Antibody mutations against a CheY-like chemotaxis protein

The binder, an antibody Fv, covers two helices and their adjoining loops on a CheY-like chemotaxis protein from the Rhizobium/Agrobacterium group. This surface mixes acidic and other polar side chains with a few hydrophobic ones.

Target: MQQNTHEKPIVVLIVEDDALIRMDVADYISRPDITTLEAANADEALQILSERSDVDVIFTDVNMPGSMDGLQLAERVRELQSEIGIIIASGMVRVARSTLPSNAVFYEKPYDLEEVSASIRKLAHAA

Starting antibody: VH: QVQLVQSGAEVRKPGASTKVSCKASGYTFTDYNIHWVRQAPGQGLEWMGIINTRRGSTTYAQKLQGRVTMTRDTSTSTVYMELSSLRSEDTAVYYCARAAPADPKGGGALGYWGQGTLVTVSS VL: QSVLTQPSSVSGTPGQRVTISCSGSSSDLVGLSVNWYQQLPGTAPKLLIYGNNKRPSGVPDRFSGSKSGTSASLAISGLQSEDEADYYCAALGLYGPPLVFGGGTKLTVL

Here is the predicted structure of the unmutated complex.
Amino acid sequence: MQQNTHEKPIVVLIVEDDALIRMDVADYISRPDITTLEAANADEALQILSERSDVDVIFTDVNMPGSMDGLQLAERVRELQSEIGIIIASGMVRVARSTLPSNAVFYEKPYDLEEVSASIRKLAHAA
Amino acid sequence: QVQLVQSGAEVRKPGASTKVSCKASGYTFTDYNIHWVRQAPGQGLEWMGIINTRRGSTTYAQKLQGRVTMTRDTSTSTVYMELSSLRSEDTAVYYCARAAPADPKGGGALGYWGQGTLVTVSS
Amino acid sequence: QSVLTQPSSVSGTPGQRVTISCSGSSSDLVGLSVNWYQQLPGTAPKLLIYGNNKRPSGVPDRFSGSKSGTSASLAISGLQSEDEADYYCAALGLYGPPLVFGGGTKLTVL
């Protein structure tokens, strides 16, 4: 394994329709080694993913307005980019883990942002 | 100035392979995906696939799965599209393209295009 | 089901306004941005409209885009002879290919 002293930060795409929650999550997760991108819905998230090569992890809420909810978005992301880490957050009953992609993690709300941050690092390095 | 410069026109026999290059300049190569789009004579645009230039991962159009391979060389900022087992219907102009403008609501629009590479498959 | 339907051709006279339609199923267009490309003979496509209705720098304001429900439209006002070209709509695909082009519309300026 080659270590670089100038390795780029982990890039996390945060998908959340509530602007204040999205900003709070982004601010908390942002670190010298983690840069955040934001999308308000699945459509913006898919657009960003179609354009950029540098997204390492997507963090998505399940309940979102638009053409897809967060579970549908996660399935679509896995279909298009099998290497991107996926974290799904929901206030709903836990989703069956056998239906999740192999490189995905699920959190029930309320979730611990320190645990989410640890998952981000694990998923980004597992790729 | 973002530029995508493609390799020259090719003539191939059925059953052969072709490999088209696309050299990028004017931006950080590993920040943006590259799409490949082809256009048969007198026909519309057909999306072929996308390569993630940082990781090298790819997604291909289902009809081309198994015949198309896209690769990149980050040291030369170049992507390659190879199409094997060529048929006459593969005669087309092949384009590489990158998203632009860099607008969060830009809709995945392809603002930068290579000049195109004509690949002719003749029997 | 990711199909974007365009008329095969449209025509107009100089100075007139023409429109080119792009339609798909509700699952193809609802919530998704539509982009438009102009292709002059023998050239690569050129981005004309992005994000349904935005113009890149250098595109004249006589080109405009709109989207309503399952339909998007490109309008060209003050039609000029150099507008004679093929026009393509495109959108991100919710299912199937991640980028979908319409079949294209040949615009003839009479």

All structures and outcomes here come from computation, not experiment. Numbering is sequential along each chain. Antibody residues are marked heavy or light, and unmarked residues are the target's. Each variant is compared with the parent sequence, the best design so far.

Problem: What follows from mutating heavy lysine 105 to leucine and light leucine 32 to proline?

Solution: Predicted affinity rises, and both mutations enter the parent sequence. Heavy Leu105 rests against Glu44, replacing a salt bridge, while light Pro32 grazes Ser67 as well as Asp43. Proline may steady its loop, but neither mutation can be credited alone.

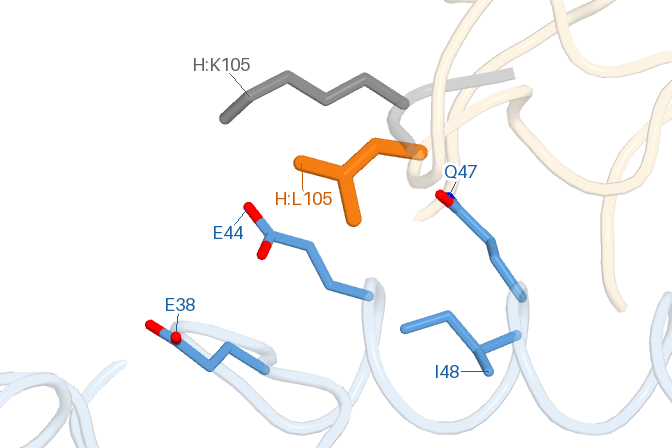
Heavy lysine 105 (gray) to leucine (orange), with target Glu44, Gln47 and Ile48 (blue). Each close-up shows one of several predicted models, with close polar atoms joined by dashes; the text goes by what most predictions agree on, which may be fewer bonds.

Problem: How do heavy aspartate 31 to asparagine and heavy histidine 35 to threonine fare?

Solution: Predicted affinity holds level, so the parent sequence stays. A negative charge beside Asp54 disappears, but so do the histidine's hydrogen bond to the Ser50 backbone and heavy Ile50's packing there. The effects may cancel.

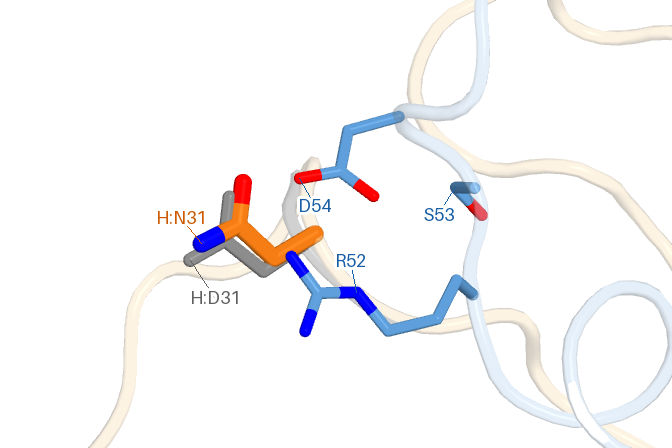
Heavy aspartate 31 to asparagine, beside Ser53 and Asp54.

Problem: What about light proline 32 to lysine with light proline 97 to glutamine?

Solution: Predicted affinity falls sharply. Light Lys32 finds no stable partner, light Leu94 loses its backbone bond to Arg76, and light Tyr95 leaves Met68. The prolines hardly touch the target, so they may serve to shape the loops.

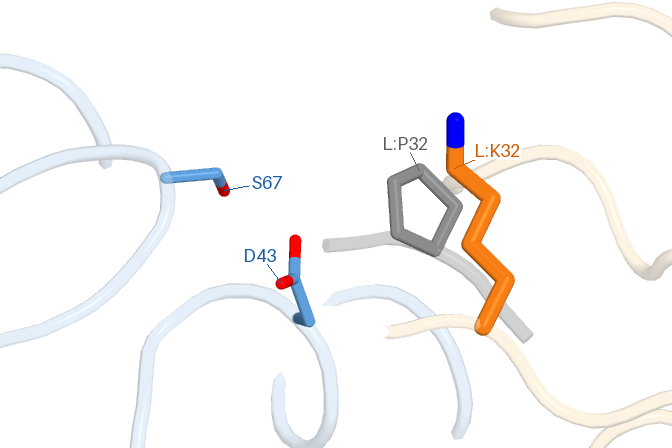
Light proline 32 to lysine, near Asp43 and Ser67.

Problem: What comes of light glycine 93 to asparagine and light glycine 96 to alanine?

Solution: The pair is expected to hurt. Both backbone bonds to Arg76 survive, so the contacts do not explain it. The loop may need conformations that glycine adopts more easily.

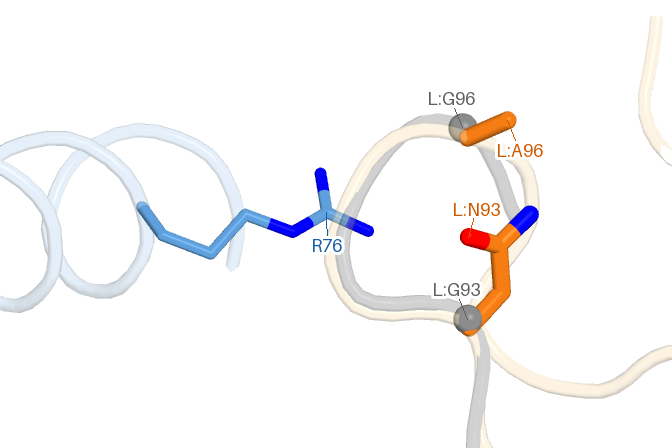
Light glycines 93 to asparagine and 96 to alanine, beside Arg76.

Problem: How do heavy arginine 54 to serine and light leucine 92 to asparagine fare?

Solution: Predicted affinity falls steeply. Heavy Ser54 still meets Ser53 but no longer Asp54. Light Asn92 only brushes Leu46 and Gln47, where leucine packs, suggesting that a polar amide suits this patch poorly.

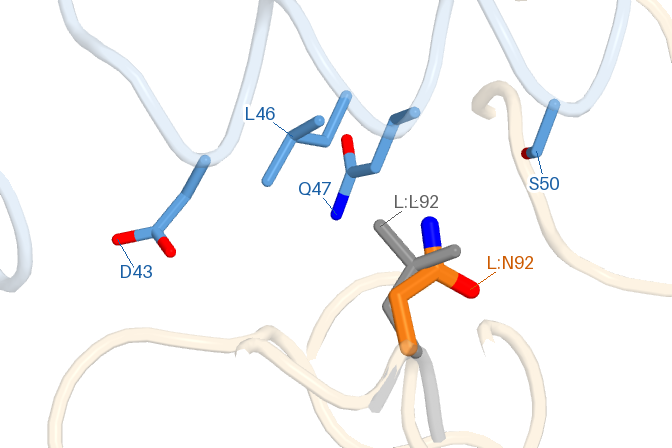
Light leucine 92 to asparagine, near Leu46 and Gln47.

Problem: What about heavy asparagine 52 to isoleucine with light glycine 96 to tyrosine?

Solution: This variant is expected to hurt binding. Isoleucine lies against Ser53 and Gln81 but cannot reproduce asparagine's hydrogen bonds to them. Light Tyr96 also loses glycine's backbone bond to Arg76.

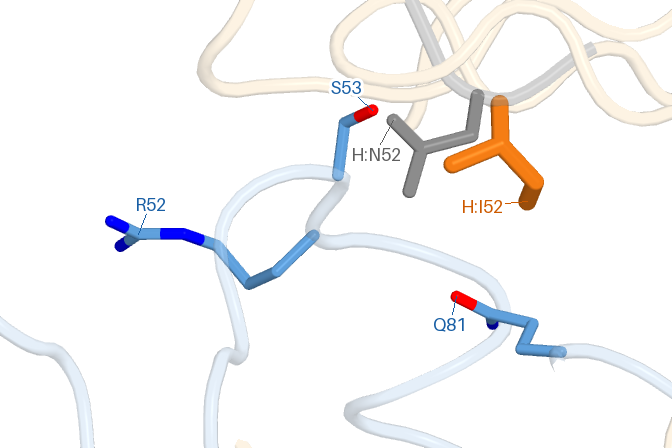
Heavy asparagine 52 to isoleucine, with Ser53 and Gln81.

Problem: What follows from heavy asparagine 33 to aspartate and heavy serine 57 to asparagine?

Solution: Predicted affinity falls greatly, and the complex cannot be modelled reliably. In the parent sequence, heavy Ser57 has no lasting contact, whereas heavy Asn33 bonds to the backbones of Leu49, Ser50 and Arg52. Aspartate lacks the amide's hydrogen donors and brings negative charge near Glu51, plausibly breaking this network.

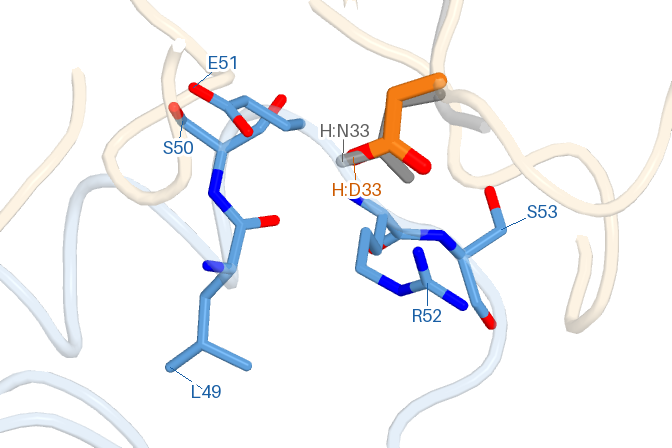
Heavy asparagine 33 to aspartate, laid onto the earlier pose beside Leu49 through Ser53.

Problem: What do heavy aspartate 31 to tyrosine and heavy asparagine 52 to serine do?

Solution: Predicted affinity falls. Tyrosine gains packing against Lys8, but the shorter serine loses the bonds to Gln81 and the Ser53 backbone. Heavy Asn33 also stops bonding to Ser53.

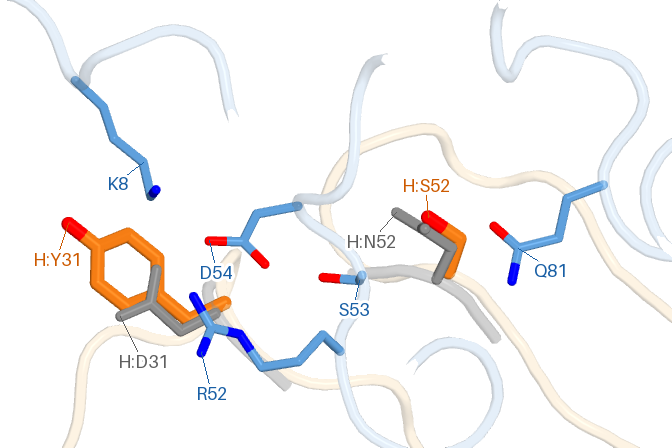
Heavy aspartate 31 to tyrosine and asparagine 52 to serine, with Lys8, Ser53 and Gln81.

Problem: How about heavy threonine 53 to leucine with heavy serine 57 to arginine?

Solution: Together they are expected to hurt. Arginine newly reaches Ser82 and Glu83, but leucine lacks the hydroxyl that bonds to target Ser53. That loss may outweigh the gains.

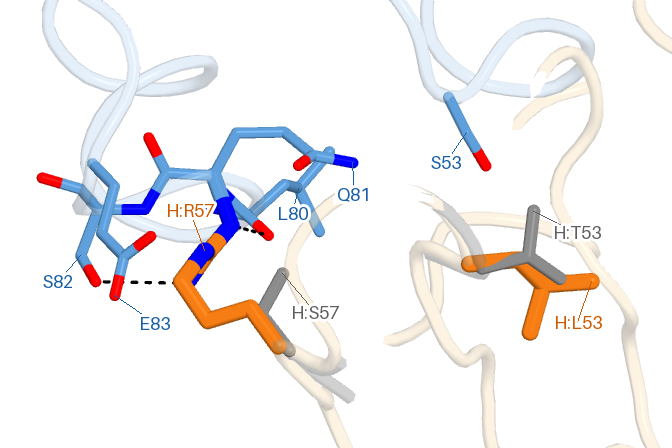
Heavy threonine 53 to leucine and serine 57 to arginine, with target Ser53, Ser82 and Glu83.

Problem: What if heavy asparagine 52 to serine accompanies light tyrosine 95 to isoleucine?

Solution: Predicted affinity falls. Serine bonds to Ser53 but misses its backbone and Gln81, while isoleucine gives up tyrosine's packing against Met68. Either loss could be responsible.

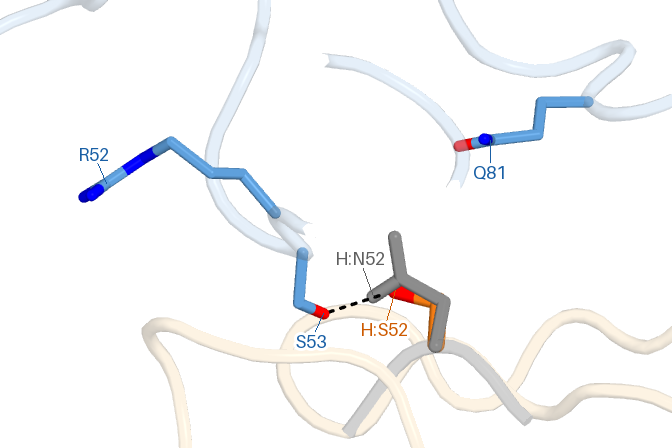
Heavy asparagine 52 to serine, near Ser53 and Gln81.

Problem: What comes of heavy alanine 99 to glycine and heavy glycine 107 to threonine?

Solution: The pair is expected to help, and both join the parent sequence. Heavy Gly99 gives up most of alanine's contact with Glu51, while the backbones of heavy Thr107 and Gly106 gain bonds to it. Removing the methyl may let the loop settle around the carboxylate.

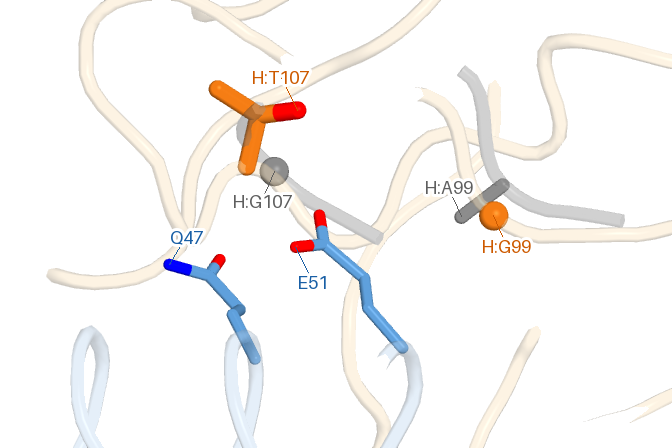
Heavy alanine 99 to glycine and glycine 107 to threonine, with Gln47 and Glu51.

Problem: How do heavy aspartate 31 to serine and heavy leucine 105 to glycine fare?

Solution: Predicted affinity barely moves, and neither is kept. Serine removes the charge near Asp54, and glycine trades leucine's glancing contacts for a backbone bond to Gln47. Lost bonds between heavy Asn33 and Ser53 may offset this.

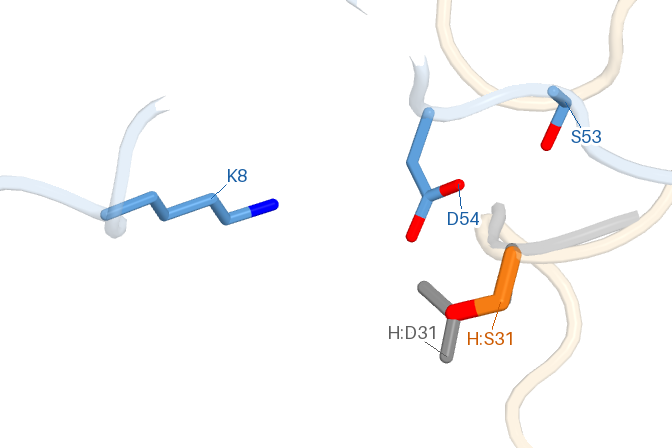
Heavy aspartate 31 to serine, near Lys8, Ser53 and Asp54.

Problem: What about heavy asparagine 52 to tyrosine with heavy threonine 107 to serine?

Solution: Little change is predicted, so the parent sequence stands. Tyrosine loses asparagine's hydrogen bonds but leans on Gln81. Serine keeps the backbone bond to Glu51 and adds one from its hydroxyl, perhaps compensating.

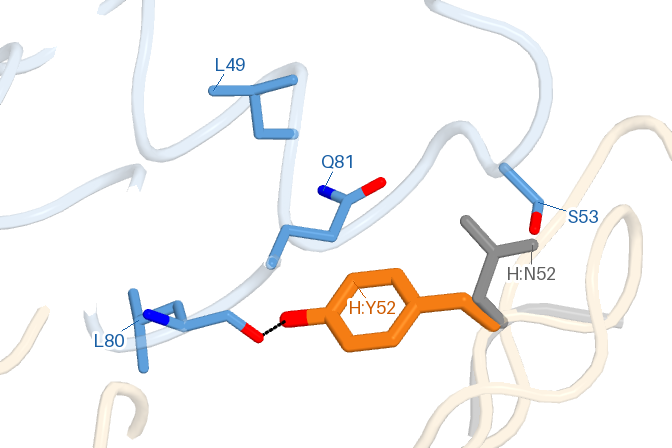
Heavy asparagine 52 to tyrosine, with Ser53, Leu80 and Gln81.

Problem: What do heavy threonine 30 to tyrosine and heavy arginine 54 to threonine do?

Solution: They are expected to hurt badly, and no trustworthy model of the complex emerges. In the parent sequence, heavy Arg54 lies against Ser53 and Asp54, which heavy Thr30 skims. Lost arginine packing or crowding by tyrosine could explain it.

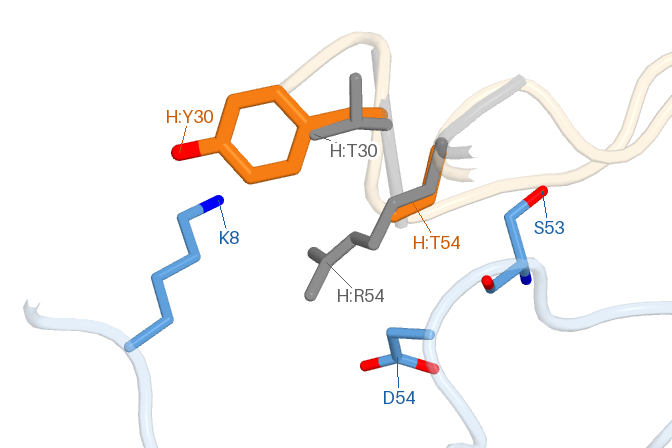
Heavy threonine 30 to tyrosine and arginine 54 to threonine, laid onto the earlier pose near Ser53 and Asp54.

Problem: What follows from heavy glycine 106 to lysine and heavy glycine 108 to arginine?

Solution: Predicted affinity falls sharply, leaving the antibody's placement uncertain. Positive charges might seem suited to this acidic helix, but both glycines bond to Glu51 through their backbones. Long side chains probably disrupt that close approach.

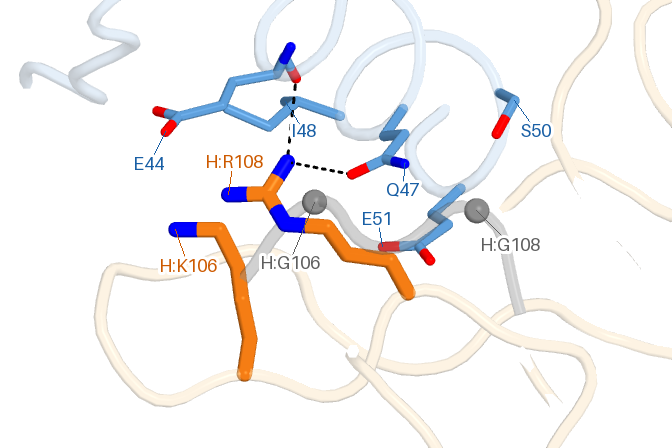
Heavy glycines 106 to lysine and 108 to arginine, near Gln47 and Glu51.

Problem: How about light proline 32 to leucine with light proline 97 to arginine?

Solution: A large fall in affinity is predicted, without a dependable structure. In the parent sequence, light Pro32 rests on Asp43 and light Pro97 grazes Arg76. The starting antibody accommodates light Leu32, which casts suspicion on the arginine without isolating it.

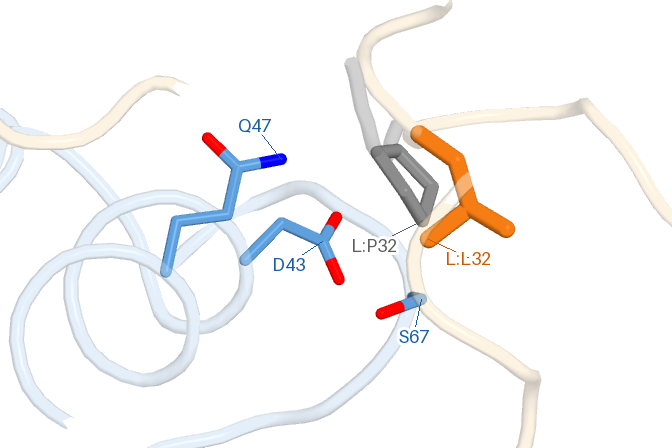
Light proline 32 to leucine, with Asp43, Gln47 and Ser67.

Problem: What comes of heavy threonine 107 to leucine and light glycine 31 to lysine?

Solution: This variant is expected to hurt greatly. Leucine packs against Glu44, Gln47 and Ile48, but heavy positions 106 and 107 lose their backbone bonds to Glu51. Light Lys31 loses glycine's faint contact with Asp43 and Ser67. The added packing seems a poor substitute for those bonds.

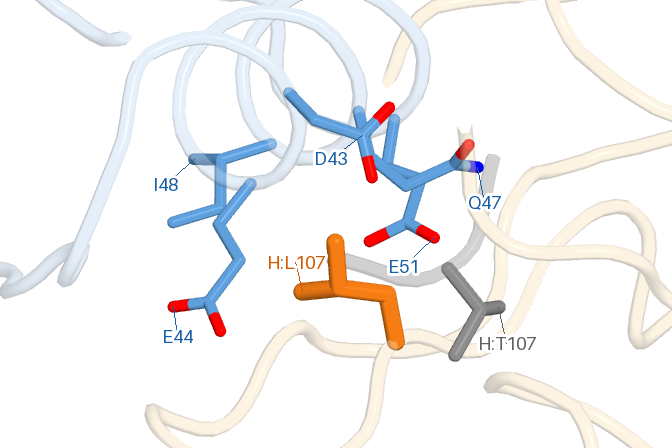
Heavy threonine 107 to leucine, near Glu44, Gln47, Ile48 and Glu51.

The best design overall carries heavy alanine 99 to glycine, heavy lysine 105 to leucine, heavy glycine 107 to threonine and light leucine 32 to proline. Its predicted affinity exceeds the starting antibody's, and its interface is modelled with confidence.

Final antibody: VH: QVQLVQSGAEVRKPGASTKVSCKASGYTFTDYNIHWVRQAPGQGLEWMGIINTRRGSTTYAQKLQGRVTMTRDTSTSTVYMELSSLRSEDTAVYYCARGAPADPLGTGALGYWGQGTLVTVSS VL: QSVLTQPSSVSGTPGQRVTISCSGSSSDLVGPSVNWYQQLPGTAPKLLIYGNNKRPSGVPDRFSGSKSGTSASLAISGLQSEDEADYYCAALGLYGPPLVFGGGTKLTVL

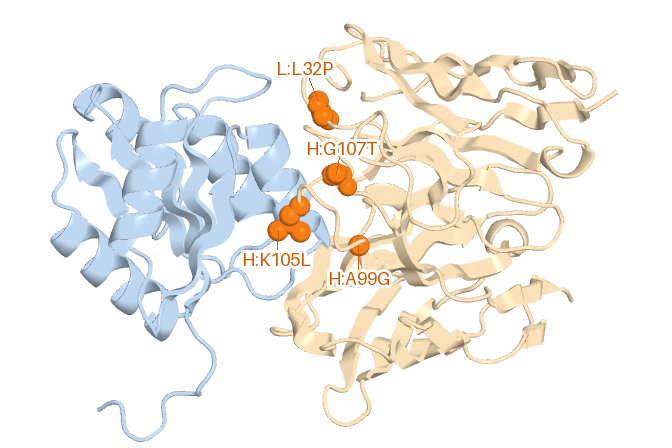
The final complex, with the target pale blue, the antibody pale orange and mutated side chains as orange spheres.

The predictions favor a binder that hydrogen bonds closely to the target from Leu49 to Ser53, though paired mutations make each preference an inference. On the heavy chain, they favor an amide at 33, a hydroxyl at 53 and arginine at 54. Asparagine suits heavy 52, although tyrosine is tolerated alongside heavy Ser107. Around Glu51, they favor glycines at heavy 99, 106 and 108, with threonine or serine at 107. Heavy 31 and 105 appear more permissive.

On the light chain, the predictions favor prolines at 32 and 97, glycines at 93 and 96 beside Arg76, leucine at 92 against Leu46, and tyrosine at 95 against Met68. They disfavor negative charge at heavy 33, bulky side chains at heavy 106 to 108, and adding positive charge at the expense of these glycines and prolines.